# Nanobody side chains against a weevil USP8 dimerisation domain-containing protein

The target is the USP8 dimerisation domain-containing protein from Curculionidae, possibly just one domain of it.

Target sequence: MALYVDRQLCPEERLKLLLSNCGKVVIDPKISAKLYFNSGLNMFQQFNLYYNDQAWENAFYLFLKYEILFFDKIKKHPEYSKIPVNIKSVIASNFRLIKPKGEHAKLELFKQFRMDYIVYVEELRIKKNLTSDSNEDSTTSEESKRDLSRRSTGSTVSAPTSQTNGMLKRRK

Starting nanobody, numbered straight along the chain: QVQLQESGGGLVQAGGSLRLSCAASGNITSNTIMGWYRQAPGKEREFVAGILGSYSGPADSVKGRFTISRDNAKNTVYLQMNSLKPEDTAVYYCAAYDVLTGEKYWGQGTQVTVSS

Co-folded model of the target and the binder:
């Protein structure tokens, strides 16, 4: 499974990429609709295994695929009308059971994406400081706007409000 | 990555039987539908039968005559073809379909010829 994502992306961009990949599934009308519905039973079981193991990305990915397959894509299958109502109902009931867990997995996954990105940005800041000490005086205007890590000692913009604050700090 | 190898094709008289085998290797998951397709000369490739876990389903056109089964220990899928008719003449392809990604993998095919 290729859900490994480059931590260089900010958390929002990583989520958009995941959603885009989940939306690329195309139903093959030559494959029996019965087989698709049976795969939903497997997906439900596998989702619960991932969720219980706190495999948040795999859990969320499978939750999204389940939703897209059964509530967006499968209705266009030529054999959809042949599927018994009770089977369709099991798929819907199973979704209601996993929905709060899928939403929880999304929140946990976003926290993980945020931490990955913070670590990445800090690694870049450290690397830049090691390689450009002699050049920093001539490039003081060089921008570290993409360096969201204000966790270095020289970055303290946080408390008040904001960024017109250079003058405020001096009035102390 | 999935690799598929068919065997068991050949020439058979109408009314006869054949059993096709498909040995699979690689990344087969619980969401991988294994199955058989066939392509007769001048026609599009069509679905014959599929299996996922304990669930299986032949296409309507071969229901009652063809049965798909799986040996999980050998990672092999079988197509038992009974009461063969000349219109069953085709190249039969093993296929693996990942329900989550939509990716398909194909074997190279095995010829089945049913003489009248």
């Amino acid at each position: 499974m290729a859900l490994y994502v480059d931590r260089q992306l900010c958390p929002e961009e990583r989520l958009k990429l995941l959603l885009s990949n989940c939306g690329k599934v195309v139903i093959d009308p030559k494959i029996s609709a019965k087989l698709y519905f049976n795969s939903g039973l497997n997906m439900f079981q596998q989702f619960n295994l991932y969720y219980n193991d706190q495999a948040w990305e795999n859990a969320f990915y499978l939750f999204l695929k389940y939703e897209i397959l059964f509530f967006d894509k499968i209705k266009k299958h030529p054999e959809y009308s042949k599927i018994p109502v009770n089977i369709k109902s099991v798929i819907a009931s199973n979704f209601r059971l996993i929905k709060p867990k899928g939403e929880h997995a999304k929140l946990e996954l976003f926290k993980q994406f945020r931490m990955d990105y913070i670590v990445y940005v800090e690694e870049l800041r450290i690397k830049k400081n090691l390689t450009s000490d002699s050049n920093e005086d001539s490039t003081t205007s060089e921008e570290s706007k993409r360096d969201l890590s204000r966790r270095s000692t020289g970055s303290t913009v946080s408390a008040p409000t904001s960024q017109t604050n250079g003058m405020l700090k001096r009035r102390k | 990555q999935v690799q598929l190898q068919e065997s068991g094709g050949g020439l058979v008289q109408a009314g006869g039987s054949l059993r096709l085998s498909c040995a699979a290797s690689g990344n087969i998951t619980s969401n991988t539908i294994m199955g058989w397709y066939r392509q007769a000369p001048g026609k599009e490739r069509e679905f014959v039968a599929g299996i996922l876990g304990s669930y299986s389903g032949p296409a309507d056109s071969v229901k009652g005559r063809f049965t798909i089964s799986r040996d999980n220990a050998k990672n092999t899928v079988y197509l038992q073809m009974n009461s063969l008719k000349p219109e069953d003449t085709a190249v039969y392809y093993c296929a693996a379909y990942d329900v989550l990604t939509g990716e398909k993998y194909w074997g190279q095919g095995t010829q089945v010829t049913v003489s009248s």

The structures and binding outcomes described here all came from a structure prediction model; none of them was measured.

## The CDR2 edge and the tip of CDR1

The first step was S56Y, in CDR2 of the nanobody. In the starting design, S56 made no steady contact with the target, although the target's L35 lay nearby. The replacement swapped a small polar side chain for a large aromatic one. It was expected to reduce affinity, so the starting design stayed as the template. Y56 could not be placed reliably in the model. A likely reason is size: a bulky ring had to be accommodated where a small serine had sat without trouble.

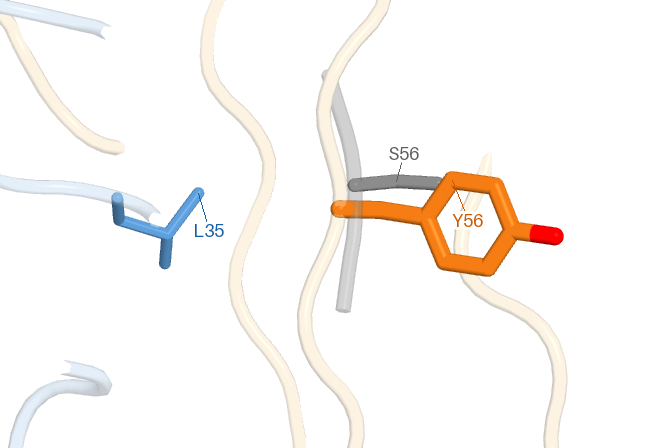
Close-up of S56Y, with the old side chain in gray, the new one in orange and the target's L35 in blue. These views use one predicted model apiece and draw its polar contacts as dashes; the description keeps to bonds found in a majority of the models.

The next step combined N31F + G102S. N31, in CDR1, made only light contact with the target's S39, N42 and M43. G102, in CDR3, had no steady contact. Together, the two replacements were expected to enhance affinity by a large margin, and both were carried into the new template. F31 now lay against N42, M43, Q46 and L62 of the target, while the side chain of S102 hydrogen-bonded to the backbone of V26. The binder's L52 also gained contact with N38. The aromatic ring probably suited the nonpolar surface of M43 and L62 better than asparagine had, but this step alone could not divide the credit between the two positions.

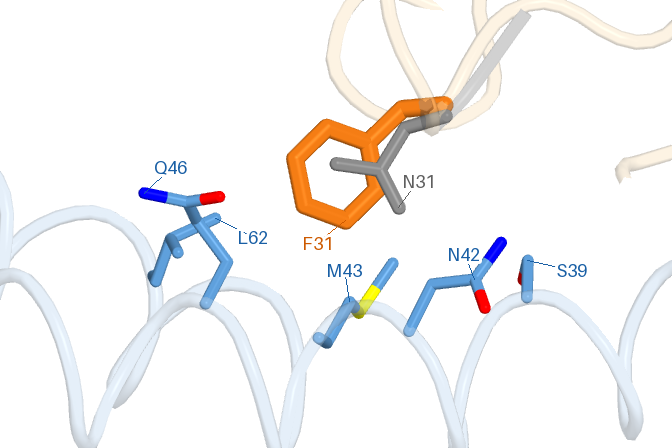
Close-up of N31F beside the target's S39, N42, M43, Q46 and L62.

F31Y followed, testing the same CDR1 position with a second aromatic residue. In the template, F31 touched N42, M43, Q46 and L62. Reduced affinity was the expected result, and F31 was kept. Y31 still reached M43, Q46 and L62, but it touched S39 instead of N42. Elsewhere, the backbone hydrogen bond from R45 to K30 disappeared, as did the contact between L100 and L62. Tyrosine is phenylalanine plus a hydroxyl, so the added polarity may have been a poor match for this largely greasy patch.

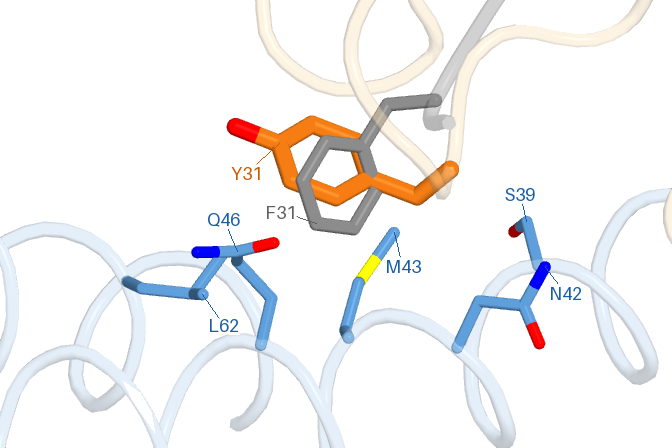
Close-up of F31Y with the target's S39, N42, M43, Q46 and L62.

## CDR2 and CDR3 around K34 and V26

Y55M + S102K came next. Y55, in CDR2, lay against K34, L35 and N38 of the target, and the side chain of S102, in CDR3, held its hydrogen bond to the backbone of V26. The pair was expected to reduce affinity severely, and the template did not change. Neither new side chain had a dependable position in the model. Methionine gave up the aromatic ring at 55, and lysine put a long, charged chain where a small hydroxyl had been. Either change could have done the harm, and the step did not separate them.

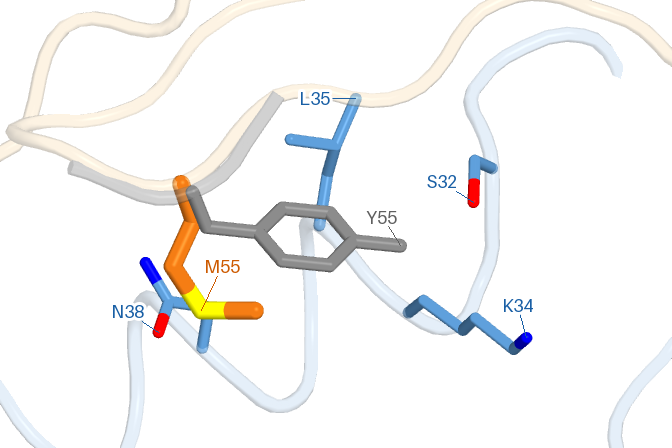
Close-up of Y55M, laid onto the earlier design's pose, with the target's S32, K34, L35 and N38.

The following step returned to CDR2 with S56T alone. S56 still had no steady contact with the target in the template. This time affinity was expected to stay about the same, and the replacement was not carried forward. The backbone of T56 gained a hydrogen bond to K34, and F47 gained contact with I31. Against that, L52 lost a backbone hydrogen bond to N38, and Y55 lost its contacts with K34 and L35. These gains and losses may simply have cancelled out. Threonine is also only slightly larger than serine, a much milder change than tyrosine at the same position.

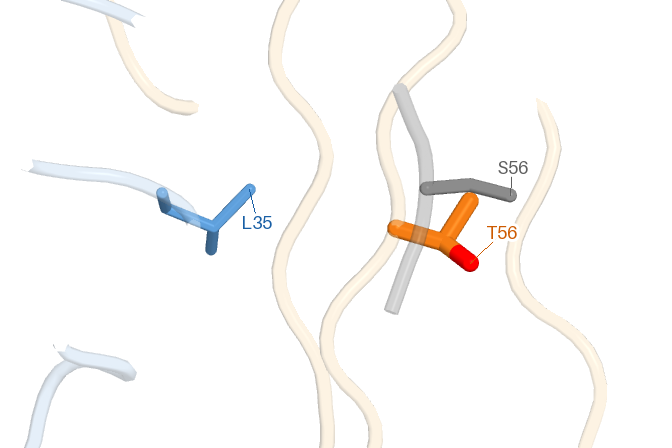
Close-up of S56T near the target's L35.

F31N + Y97R changed CDR1 and CDR3 together. F31 had its contacts with N42, M43, Q46 and L62. Y97 touched I31 and Y36, and its side chain hydrogen-bonded both to Y36 and to the backbone of V26. A large loss of affinity was expected from this pair, which left the template as it was. Neither N31 nor R97 settled into a reliable position. Both replacements removed an aromatic ring from the interface, which is a plausible cause, but the step could not say which loss mattered more.

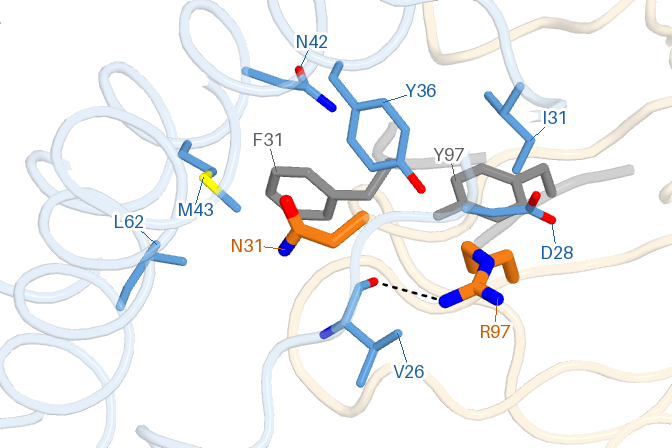
Close-up of Y97R and F31N with the target's V26, D28, I31, Y36, N42, M43 and L62.

## The CDR3 residues facing M43, L62 and K65

V99L + L100F altered two neighbors in CDR3. V99 lay against Y36, S39 and M43. L100 touched M43, Y61, L62 and K65, and its backbone hydrogen-bonded to K65. With both replaced, affinity was expected to fall sharply, and V99 and L100 remained in the template. The model gave neither new side chain a trustworthy position. Both replacements were nonpolar but larger, so lack of room is a reasonable guess, with the blame shared between them.

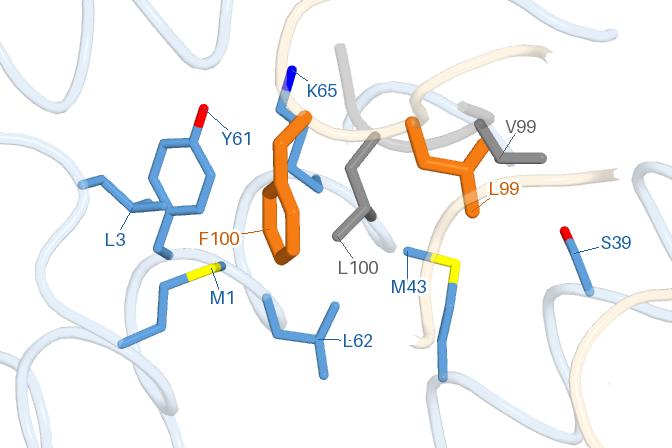
Close-up of L100F and V99L with the target's M1, L3, S39, M43, Y61, L62 and K65.

P58Y moved to a CDR2 position away from the target. P58 had no steady contact there. Even so, the replacement was expected to reduce affinity greatly, and it was dropped. Y58 made no steady contact either, so the contacts do not explain the result. Proline restrains the backbone in a way tyrosine does not, and an indirect effect on the shape of CDR2 is possible.

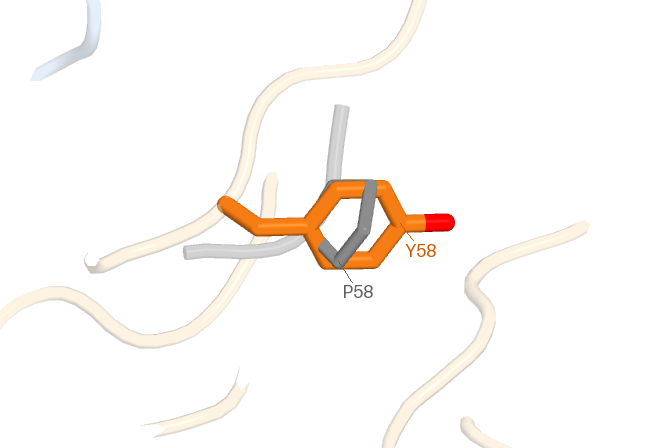
Close-up of P58Y, where no target residue is close enough to be drawn.

The next step, F31N + T101N, paired the CDR1 tip with CDR3. F31 held the same four contacts as before, while T101 only grazed the target's Y61. The combination was expected to reduce affinity by a wide margin, so neither replacement was kept. Here the new side chains did find partners: N31 hydrogen-bonded to S39, and N101 to Y61. Those polar contacts apparently did not make up for the nonpolar contact lost with F31, though the share due to N101 remained unknown.

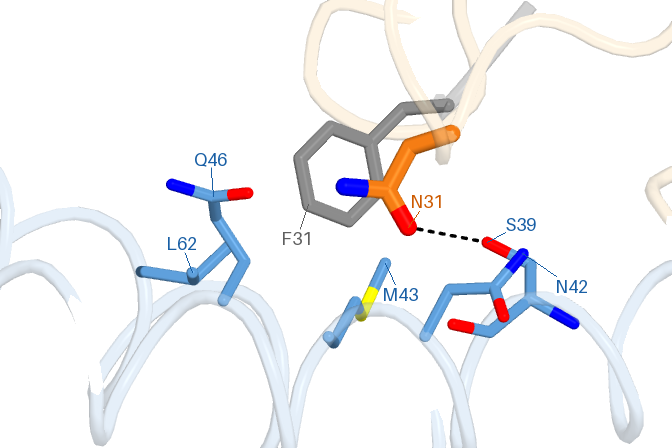
Close-up of F31N with the target's S39, N42, M43, Q46 and L62.

L100W then tested position 100 by itself. L100 sat against M43, Y61, L62 and K65, with its backbone hydrogen bond to K65. Tryptophan there was expected to cost a great deal of affinity, and leucine stayed. W100 had no reliable position in the model. It is nonpolar like leucine but much larger, which again suggests that size was the problem.

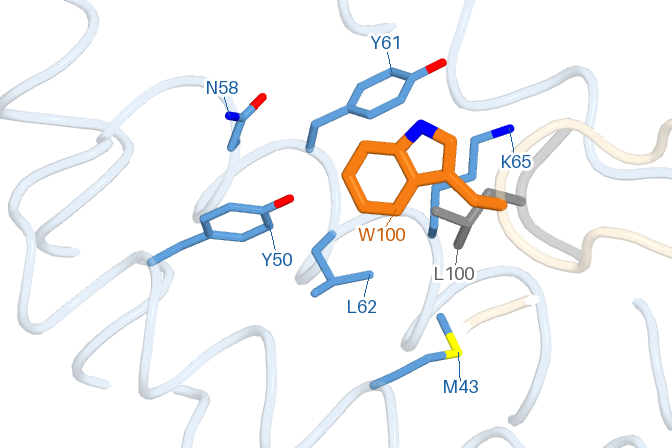
Close-up of L100W with the target's M43, Y50, N58, Y61, L62 and K65.

## CDR2 opposite S32 and L35

S56T + G57S replaced two adjacent CDR2 residues, neither of which had a steady contact with the target. Enhanced affinity was expected, and both replacements entered the template, joining F31 and S102. S57 formed a hydrogen bond with S32 and touched L35. T56 made no steady contact, and L52 lost its backbone hydrogen bond to N38. Because S56T alone had made about no difference, the new contacts of S57 are the likelier source of the gain, although G57S was never tried without T56.

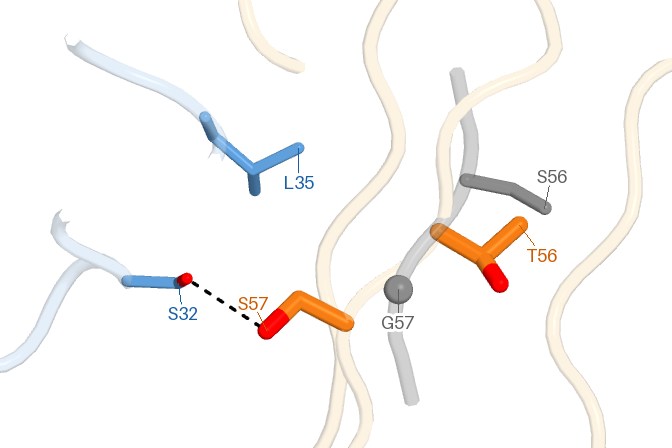
Close-up of G57S and S56T with the target's S32 and L35.

G50V was the next step, also in CDR2. G50 brushed lightly against L35. The replacement was expected to reduce affinity, so glycine was retained. V50 did make fuller contact with L35, L52 reached L35 too, and F31 gained contact with S39. But R45 lost its backbone hydrogen bond to K30, F47 its contact with K30, and Y55 its contact with N38. The extra bulk may have improved one spot at the expense of its surroundings.

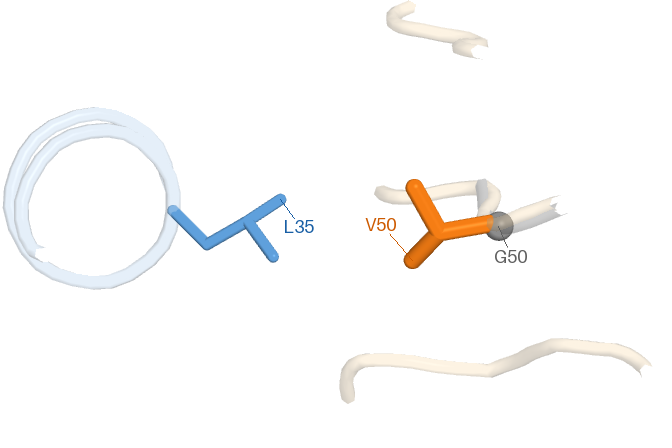
Close-up of G50V near the target's L35, with the old binder laid onto the new pose.

## CDR1 and the residues behind it

F31Y was tried on the updated template, where F31 again touched N42, M43, Q46 and L62. A large drop in affinity was expected, and phenylalanine stayed in place. As before, Y31 contacted S39, M43, Q46 and L62 but not N42. R45 lost its backbone hydrogen bond to K30, F47 its contact with K30, and K104 a packing contact with D28. The hydroxyl remains the simplest suspect, since it is the only chemical difference between the two side chains.

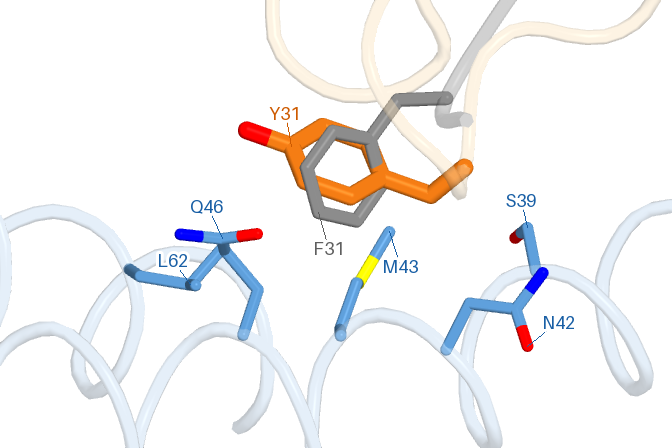
Close-up of F31Y on the updated template, with the target's S39, N42, M43, Q46 and L62.

G50N + L100W joined a CDR2 replacement to one in CDR3. G50 had its slight contact with L35, and L100 its contacts with M43, L62 and K65 plus the backbone hydrogen bond to K65. The result was an expected large reduction in affinity, and the template held. Neither new side chain was placed reliably. Since L100W had looked just as damaging by itself, the oversized ring could account for this outcome, leaving the effect of N50 unclear.

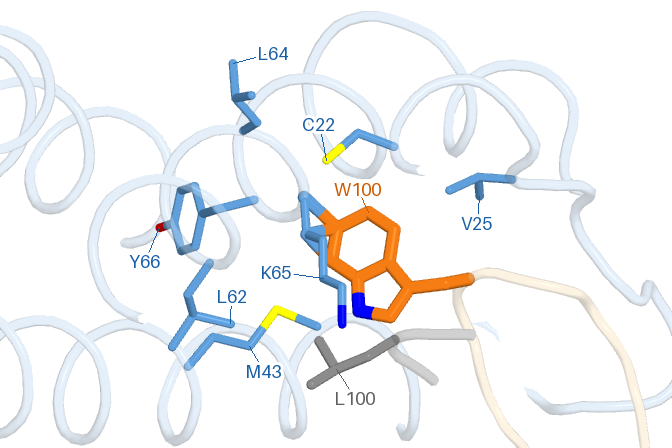
Close-up of L100W with the target's C22, V25, M43, L62, L64, K65 and Y66.

F31N, this time alone, put the original asparagine back at the CDR1 tip in place of F31 and its four contacts. It was expected to reduce affinity strongly, and F31 was kept. N31 only skimmed S39, N42 and M43. With nothing else changed, this step isolated the position: the template appeared to depend on the large nonpolar ring, which a small polar side chain could not replace.

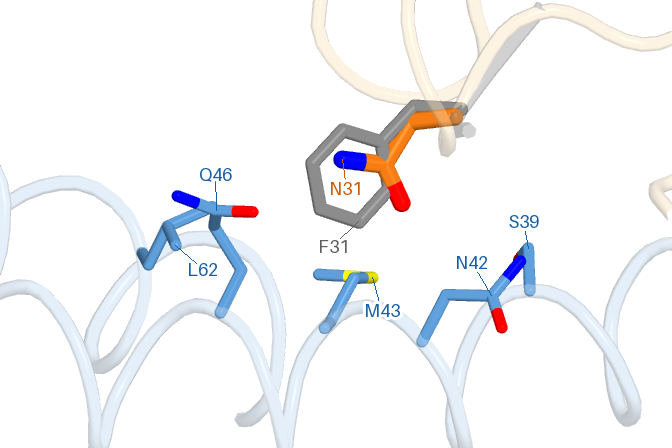
Close-up of F31N on its own, with the target's S39, N42, M43, Q46 and L62.

M34I changed a CDR1 residue that had no steady contact with the target. The replacement was expected to enhance affinity, and I34 became part of the template. It made no steady contact either. Elsewhere, E44 gained a salt bridge with K30, while K104 lost a packing contact with D28. Any benefit was therefore probably indirect, perhaps through a small change in how CDR1 was supported, but the contacts do not settle the matter.

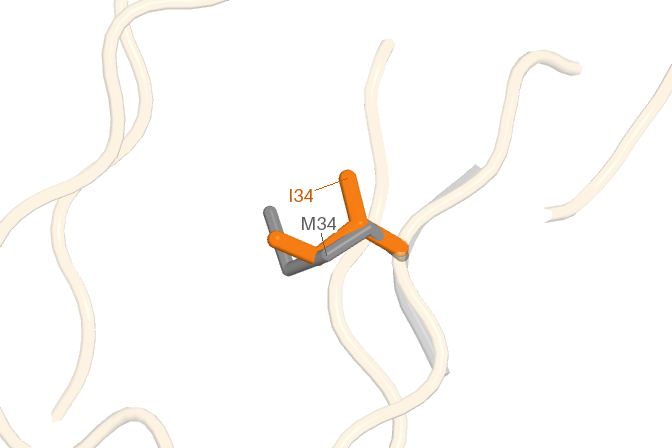
Close-up of M34I, where no target residue is close enough to be drawn.

The best design overall was therefore the one carrying N31F, M34I, S56T, G57S and G102S, with a large expected gain in affinity over the start.

Final nanobody: QVQLQESGGGLVQAGGSLRLSCAASGNITSFTIIGWYRQAPGKEREFVAGILGSYTSPADSVKGRFTISRDNAKNTVYLQMNSLKPEDTAVYYCAAYDVLTSEKYWGQGTQVTVSS

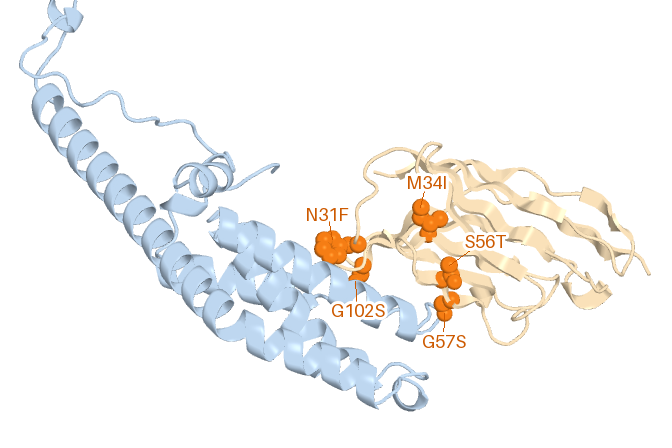
The whole final complex, with the target in pale blue, the binder in pale orange and the side chains that differ from the start as orange spheres.

## What this target wants from a binder

The predictions favored a nonpolar center flanked by polar and charged contacts. At position 31, phenylalanine was the best choice against N42, M43, Q46 and L62; tyrosine and asparagine each did worse when tested alone. At position 100, leucine suited M43, L62 and K65. Tryptophan was poor there, and phenylalanine failed alongside V99L, so bulkier side chains look risky.

Y97 and Y55 appeared to be useful aromatic contacts, to I31 and Y36 and to N38 respectively, but each was replaced only together with another residue, so their individual weight is uncertain. The same doubt covers S102: its hydrogen bond to V26 accompanied a large gain, but was never isolated.

In CDR2, a small polar residue at 57 was favored for reaching S32 and L35. Position 56 tolerated threonine but not tyrosine, glycine was preferred to valine at 50, and proline was best left at 58. Behind the contacts, isoleucine was favored over methionine at 34. Opposite charges also fit the target's rim, with E44 facing K30 and K104 facing D28, though neither was tested by replacement.

Overall, the predictions favor filling the M43 and L62 surface with nonpolar side chains of the right size, adding small polar groups near S32 and V26, and avoiding extra bulk in CDR2 or at position 100.